# An antibody Fv against a Symploca autophagy-related protein

The binder covers a surface made of a helix near the target's N-terminus, the loop and strand that follow it, and a later helix that runs into an acidic loop. Aromatic and aliphatic side chains line the middle, with charged ones around the edge. All structures here are predicted, and every binding outcome is calculated from their interfaces rather than measured.

Target sequence: MHFEVRFADFLKMLSKYPDRVPVIVEKSEGSMMPDLDKPKYFVPATLTVSAFIYTIRVRLNLAEEKDLSFLIKKKVITDISNTMETIYSEYEDEDGFLYIAYS

Starting Fv: VH: QVQLKESGPGLVAPSQSLSITCTVSGLSPTSGYANWVRQPPGKGLEWLGMILGGGSVYYNSTLKSRLSISKDNSKSQIFLKMNSLQTIDDARYYCVRAVTRANLLGYWGQGTLVTVSA VL: QAVVTQESALTTSPGETVTLTCRSSTGAVTAGNFANWVQEKPDHLFTGLIGATSHRVPGVPARFSGSLIGDKAALTITGAQTEDEAIYFCALGVGDDLVFGGGTKLTVL

This is the structural model for those sequences.
């Protein structure tokens, strides 16, 4: 769900969490993965994508053999050594949140 | 080592439209935000708007009816369009790139001079 | 429309500490106003120094620091150098706009 955010509110969000990136995590369309209980995250900017994938694995309580992938706009993120700040700066949506799907 | 280069028309007739292209080169910054800022001759700076990484735009509230900011990520380009120019729009127009989410005005181009003349 | 106010001019000497201020007509400057500081040198050479009140742009010398002092945003140069002679602009988020101050001409003698 995407909403327009007033500029003042956008700046307040950035100022409150200057070292974090705001992320919405949702299940990819058609995925058989479990649902998340919490969709909204303020993620350390320096955290790698791979480390954030691990965080979501833990919250989904996935078995070790299950693979988990992140998608942005239906494309799998392949360079998971990038920081969350790097992918946020490239892909952030119109409401100021980065939207990531898992599958 | 990010470099920004503005390319614009130089001279615009009154009531016509302005189009400026900013080409970004060098190592990518860690933020996708970009701004347009102008400076009329002998005057201070005026913010025109900011485009986010995903393409959403925040516009200067008094000018937004005349402005359109867009980008083409495949060409590393940011565009400014401004309609209905008058002599009060004479200025040097700057492309300004964020460095991080905290540093919105970190990297500046040299600007391109636009003169509105009959 | 909000007005952002800066000292028009300040003079300092090499090695001295100088503080530039940035005031908003709408009230006290807070972290939410997201103060940015920008340096202009001849000819139209602009570089960012500080964002989000106190976050130094990577590569900017450590002598530049940003803060809130009282009701204003502040740029402090600790140990000013001759190359710091420039015009310094602040910008504040106020309402739906990013608003620049008029600039402070810093002379280093």
């Amino acid at each position: 769900m995407h909403f327009e955010v007033r500029f003042a509110d956008f700046l307040k969000m950035l100022s409150k969490y200057p070292d974090r990136v705001p992320v919405i995590v949702e299940k990819s369309e058609g995925s058989m993965m479990p649902d998340l209980d919490k969709p909204k995250y303020f993620v350390p900017a320096t955290l790698t994508v791979s480390a954030f994938i691990y965080t979501i694995r833990v919250r989904l309580n996935l078995a070790e053999e299950k693979d988990l992938s992140f998608l942005i706009k239906k494309k799998v993120i392949t360079d998971i050594s990038n920081t969350m700040e790097t992918i946020y700066s490239e892909y952030e949506d119109e409401d100021g949140f980065l939207y990531i799907a898992y599958s | 080592q990010v470099q920004l280069k503005e390319s614009g028309p130089g001279l615009v007739a009154p009531s016509q439209s302005l189009s400026i292209t900013c080409t970004v080169s060098g190592l990518s910054p860690t933020s996708g935000y970009a701004n347009w800022v102008r400076q009329p001759p002998g005057k201070g700076l005026e913010w025109l708007g900011m485009i986010l990484g995903g393409g959403s735009v925040y516009y200067n509230s008094t000018l937004k009816s005349r402005l359109s900011i867009s980008k083409d990520n495949s060409k590393s380009q940011i565009f400014l369009k401004m309609n209905s120019l008058q002599t009060i729009d004479d200025a040097r127009y700057y492309c300004v790139r964020a460095v991080t989410r905290a540093n919105l005005l970190g990297y500046w181009g040299q600007g391109t001079l636009v003169t509105v003349s009959a | 429309q909000a007005v952002v106010t800066q000292e028009s001019a300040l003079t300092t000497s090499p090695g001295e500490t100088v503080t530039l201020t940035c005031r908003s007509s709408t009230g006290a400057v807070t972290a939410g106003n997201f103060a940015n500081w920008v340096q202009e040198k001849p000819d139209h050479l602009f570089t960012g120094l500080i964002g989000a009140t106190s976050h130094r742009v990577p590569g900017v010398p450590a002598r530049f620091s940003g803060s809130l002092i009282g009701d204003k945003a502040a740029l402090t140069i600790t140990g000013a150098q001759t190359e710091d002679e420039a015009i310094y602009f602040c910008a504040l988020g106020v309402g739906d706009d990013l608003v620049f101050g008029g600039g402070t001409k810093l002379t280093v003698l």

Numbering runs sequentially along each chain, without an antibody numbering scheme. Binder residues carry VH or VL, and residues without a chain label belong to the target. Each design is built on and compared with the incumbent, the best design so far, which is initially the starting Fv.

## CDR-H2, the CDR3 loops and the N-terminal region

The first design combines VH G54Q with VL G95W, and predicted affinity is about the same. In CDR-H2, glutamine rests against E92 but gives up the glycine's backbone hydrogen bond to it. In CDR-L3, tryptophan keeps the backbone bond to A8, and its ring finds no new partner. Hydrogen bonds from VH T30 to E85 and VH Y33 to Y88 also disappear. Neither substitution is kept.

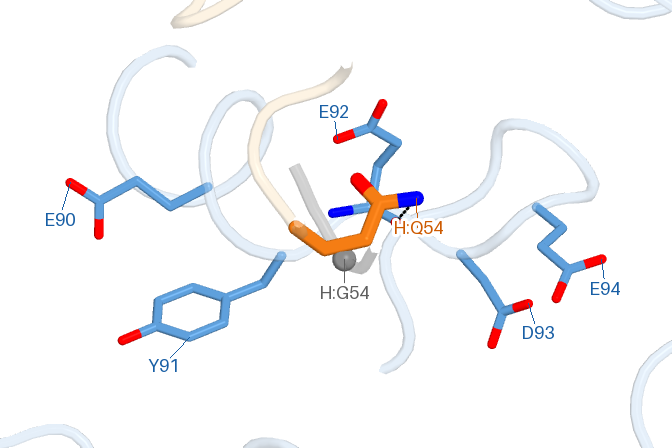
VH G54Q beside target residues E90 to E94, with the old side chain gray, the new one orange and the target's residues blue. The close-ups each come from a single predicted structure, whose polar contacts are dashed; a bond that most other predictions lack is treated as absent in the text.

VH Y58I with VL F34W gives a predicted loss. The CDR-H2 tyrosine lies across V5, R6, F7 and F10 and hydrogen-bonds to the V5 backbone. Isoleucine keeps the hydrophobic contacts but loses R6 and that bond, although VH V57 gains a backbone bond to V5. In CDR-L1, tryptophan retains L11 and L14 but loses S15. Either substitution could be responsible, and both are dropped.

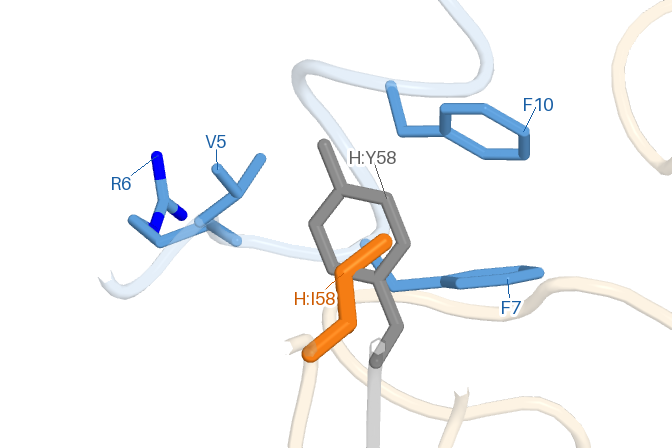
VH Y58I with target V5, R6, F7 and F10.

With VH Y58L and VL G93Y, the modelled interaction gets much weaker. No reliable pose emerges, so the new contacts cannot be read. Leucine lacks the tyrosine's ring and hydroxyl, while the CDR-L3 glycine, which only grazes L11, may occupy a spot too tight for tyrosine. The incumbent stays.

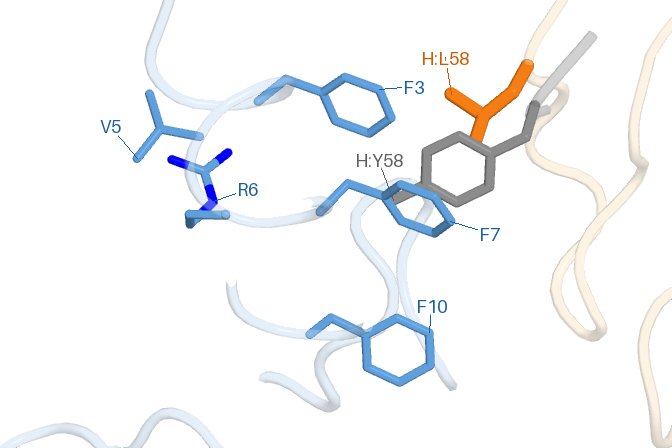
VH Y58L with target F3, V5, R6, F7 and F10.

Predicted affinity is lower for VH T100V with VL D96L. In CDR-H3, valine sits more firmly against E85 than threonine does, but offers the carboxylate no polar partner, and the VH T30 hydrogen bond to E85 is lost. In CDR-L3, leucine replaces a salt bridge to R6 with simple packing. Placing nonpolar groups beside charged residues may be the cost, and the pair is set aside.

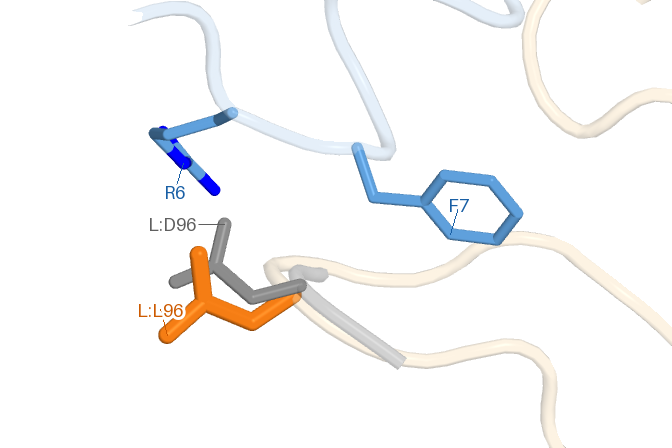
VL D96L with target R6 and F7.

VH Y58L, this time with VL G32S, brings a predicted loss. Leucine reaches only F7 and F10, giving up V5 and R6. The CDR-L1 serine skims L11, K12 and S15 just as glycine does, which points to the missing tyrosine as the likelier cause. The milder outcome also suggests that VL G93Y contributes to the earlier large loss. The incumbent is unchanged.

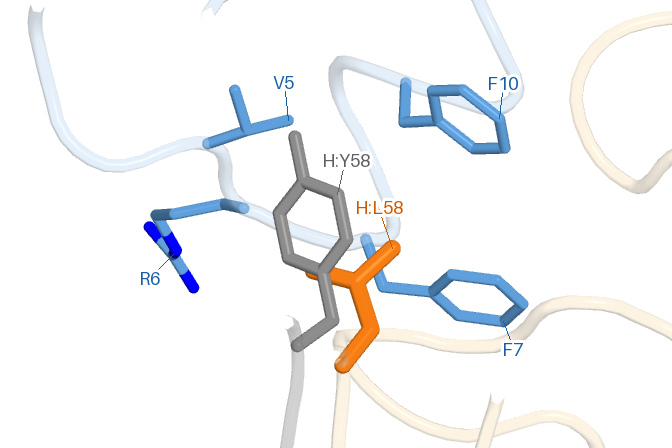
VH Y58L with target V5, R6, F7 and F10.

## The light chain along the first helix

VL F34A with VL A52P gives a predicted gain. Alanine keeps only L11 of the phenylalanine's partners. Proline, at a CDR-L2 position that previously has no consistent contact, meets L14, S15 and P18. VH L104 also settles against L14, the VL A31 backbone bonds to S15, and VH S31 bonds to the S89 backbone, while VH T30 loses its bond to E85. Removing the large ring may let neighbouring loops close on the helix, though the two substitutions cannot be credited separately. This design becomes the incumbent.

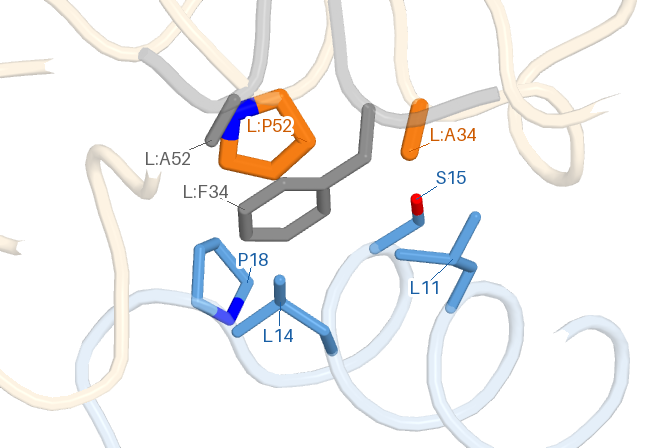
VL F34A and VL A52P with target L11, L14, S15 and P18.

A large predicted loss follows VH M50L with VL G93V. The CDR-H2 methionine contacts F10, whereas leucine contacts F7. Valine presses against F7, A8 and L11, and VH R101 loses both L14 and a hydrogen bond to the Y17 backbone. Both designs that enlarge VL G93 fare badly, suggesting that a side chain here displaces the helix, although each carries another substitution. The pair is discarded.

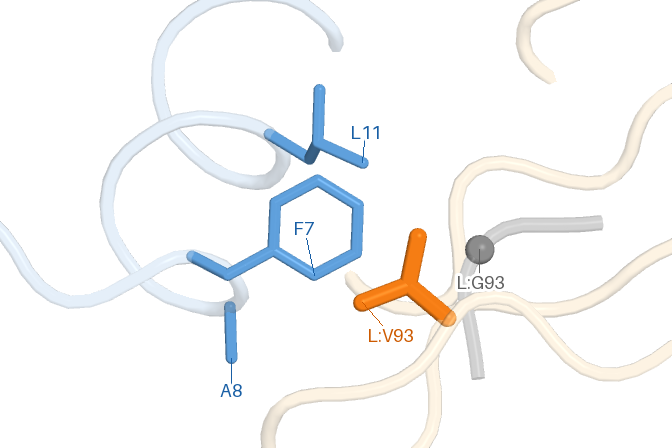
VL G93V with target F7, A8 and L11.

The modelled interaction gets weaker with VH P29K and VL P52N. The CDR-H1 proline rests against S89 and E90, but lysine makes no lasting contact despite the acids nearby. Asparagine keeps S15 and loses L14 and P18. Both changes remove a rigid ring and its packing, which plausibly explains the result, and both prolines stay.

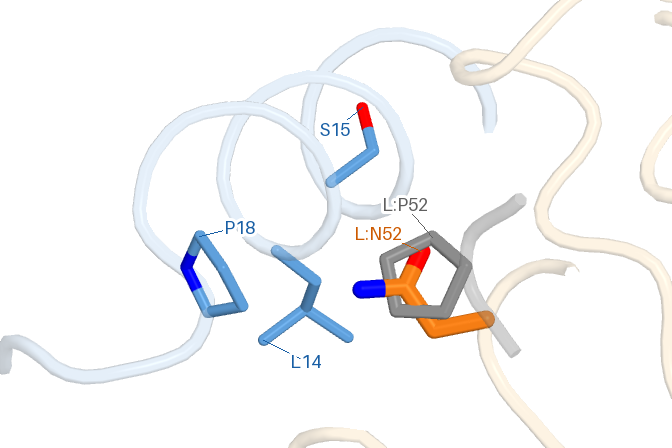
VL P52N with target L14, S15 and P18.

## CDR-H1 and CDR-H3 between the helices

VH G32D with VH A102V leaves predicted affinity essentially level. Aspartate only brushes S89 from a CDR-H1 position where glycine has no stable partner. In CDR-H3, valine adds L14 to the alanine's contact with P18. New contacts with F3 appear elsewhere, but VL P52 loses S15 and VL H55 loses a hydrogen bond to D19. These shifts may cancel, and neither substitution is carried forward.

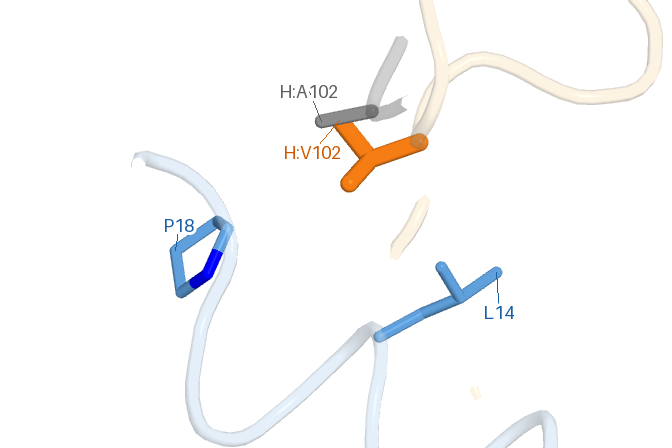
VH A102V with target L14 and P18.

VH L104I alone makes no appreciable difference to predicted affinity. The CDR-H3 leucine lies against L14, while isoleucine only grazes L11 and L14. This position appears to tolerate either branching pattern, and leucine is retained.

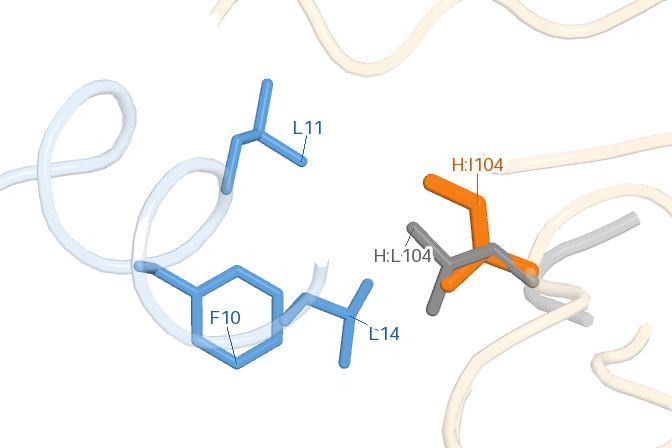
VH L104I with target F10, L11 and L14.

Predicted affinity is higher with VH G32N. Asparagine hydrogen-bonds to the S89 backbone, taking over from VH S31, and VH T30 gains contact with E85. An amide can donate a hydrogen bond to a backbone carbonyl, which glycine has no side chain to do and a charged aspartate cannot. That may explain the gain, which belongs to this single substitution. The design becomes the incumbent.

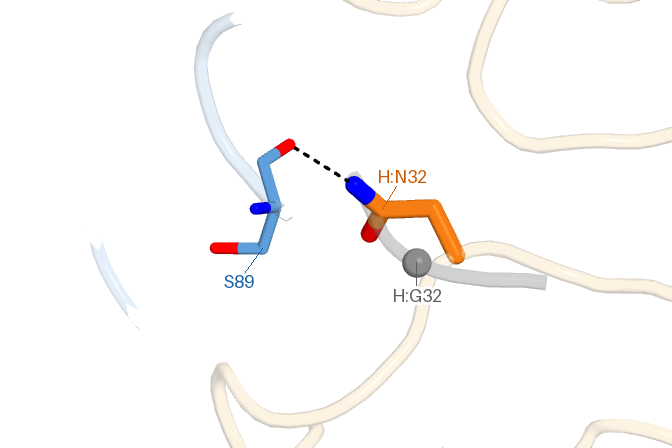
VH G32N with target S89.

The modelled interaction gets stronger with VH T30R and VL D96R. The CDR-H1 arginine keeps the threonine's contact with E85 and adds a salt bridge. The CDR-L3 arginine gives up the salt bridge to R6 and only skims F7, while VH S56 gains a backbone bond to E94. The new charge pair at E85 is the likelier benefit, though it is not isolated. The R6 bridge is evidently dispensable here, so its loss may not explain the earlier VL D96L design. Both arginines enter the incumbent.

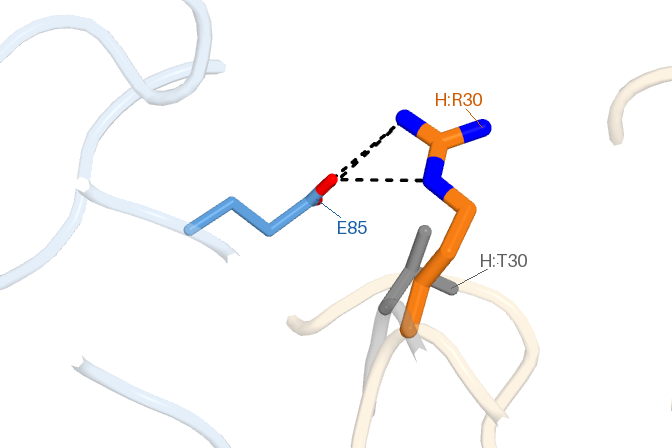
VH T30R with target E85.

## The aromatic patch and the acidic loop

VH Y33R produces a large predicted loss. The CDR-H1 tyrosine sits against F10 and Y88 and hydrogen-bonds to Y88. Arginine keeps F10, reaches L14 and forms a salt bridge with E92, but abandons Y88. VH M50 also loses F10, and VH S56 loses its hydrogen bonds to E94. A charge pair seems a poor exchange for a ring fitted between aromatic residues, and tyrosine stays.

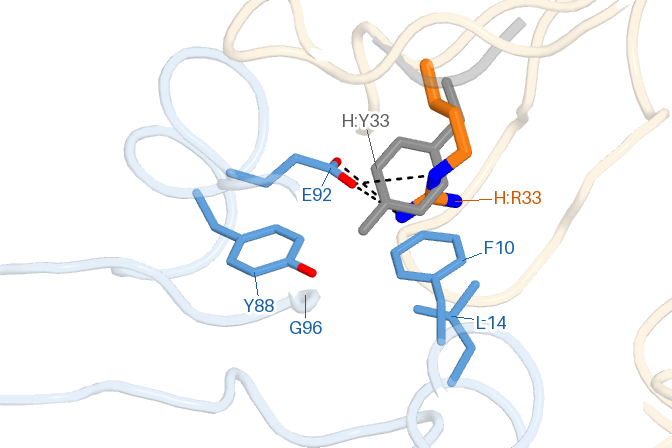
VH Y33R with target F10, L14, Y88, E92 and G96.

Predicted affinity is much lower for VH G53P with VL P52S. The CDR-H2 glycine bonds to E92 through its backbone, whereas proline, which has no amide hydrogen, lies against Y88 and S89 instead. The VH N32 bond to S89 and the backbone bond between VH S56 and E94 vanish, suggesting that the heavy-chain loops shift. Serine keeps the S15 contact, the only one VL P52 makes in this incumbent, so contacts say little about its share. Neither change is kept.

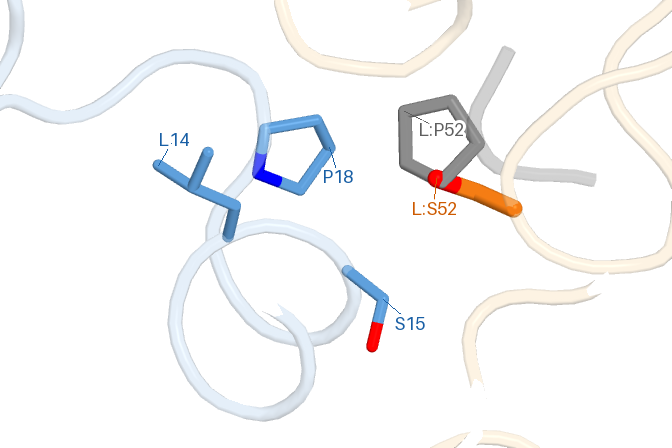
VL P52S with target L14, S15 and P18.

VH L52H makes the modelled interaction weaker. Histidine keeps the CDR-H2 leucine's contact with F10 and adds a hydrogen bond to E92, as does VH Y33. However, the backbone bond between VH S56 and E94, the VH Y58 contact with V5 and the VH R101 bond to Y17 are lost. A polar ring here may unsettle more than it adds, and leucine stays.

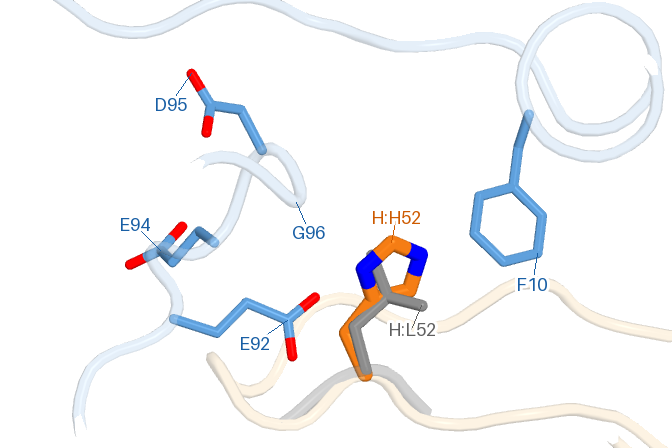
VH L52H with target F10, E92, E94, D95 and G96.

## What the target wants

The best design overall carries VH T30R, VH G32N, VL F34A, VL A52P and VL D96R. Its predicted affinity is much higher than that of the starting Fv, and its interface is modelled with confidence.

Final Fv: VH: QVQLKESGPGLVAPSQSLSITCTVSGLSPRSNYANWVRQPPGKGLEWLGMILGGGSVYYNSTLKSRLSISKDNSKSQIFLKMNSLQTIDDARYYCVRAVTRANLLGYWGQGTLVTVSA VL: QAVVTQESALTTSPGETVTLTCRSSTGAVTAGNAANWVQEKPDHLFTGLIGPTSHRVPGVPARFSGSLIGDKAALTITGAQTEDEAIYFCALGVGRDLVFGGGTKLTVL

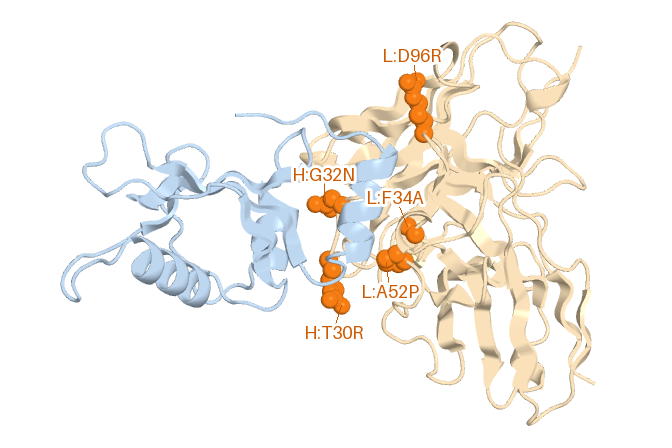
The whole final complex, with the target pale blue, the binder pale orange and side chains that differ from the start shown as orange spheres.

The predictions favor a hydrophobic centre over F7 and F10, supplied by VH W47, VH M50, VH L52 and VL L98. Tyrosines at VH 33 and VH 58 flank it, combining ring packing with hydrogen bonds to Y88 and the V5 backbone. VH R101, never varied, spans L14, P22 and Y88 and bonds to the backbone of Y17 and R20.

Along the first helix, the models prefer a small side chain at VL 34 together with proline at VL 52, and accept leucine or isoleucine at VH 104. At the later helix they favor a neutral hydrogen-bond donor at VH 32 for S89 and, on evidence from a paired change, arginine at VH 30 for E85. The acidic loop is held largely through the backbones of VH G53 and VH S56.

The predictions argue against replacing either tyrosine and, less directly, against bulk at VL 93 or proline at VH 53. They also discourage reaching for E92 from VH 33 or VH 52, where a new polar bond comes at the expense of the surrounding fit.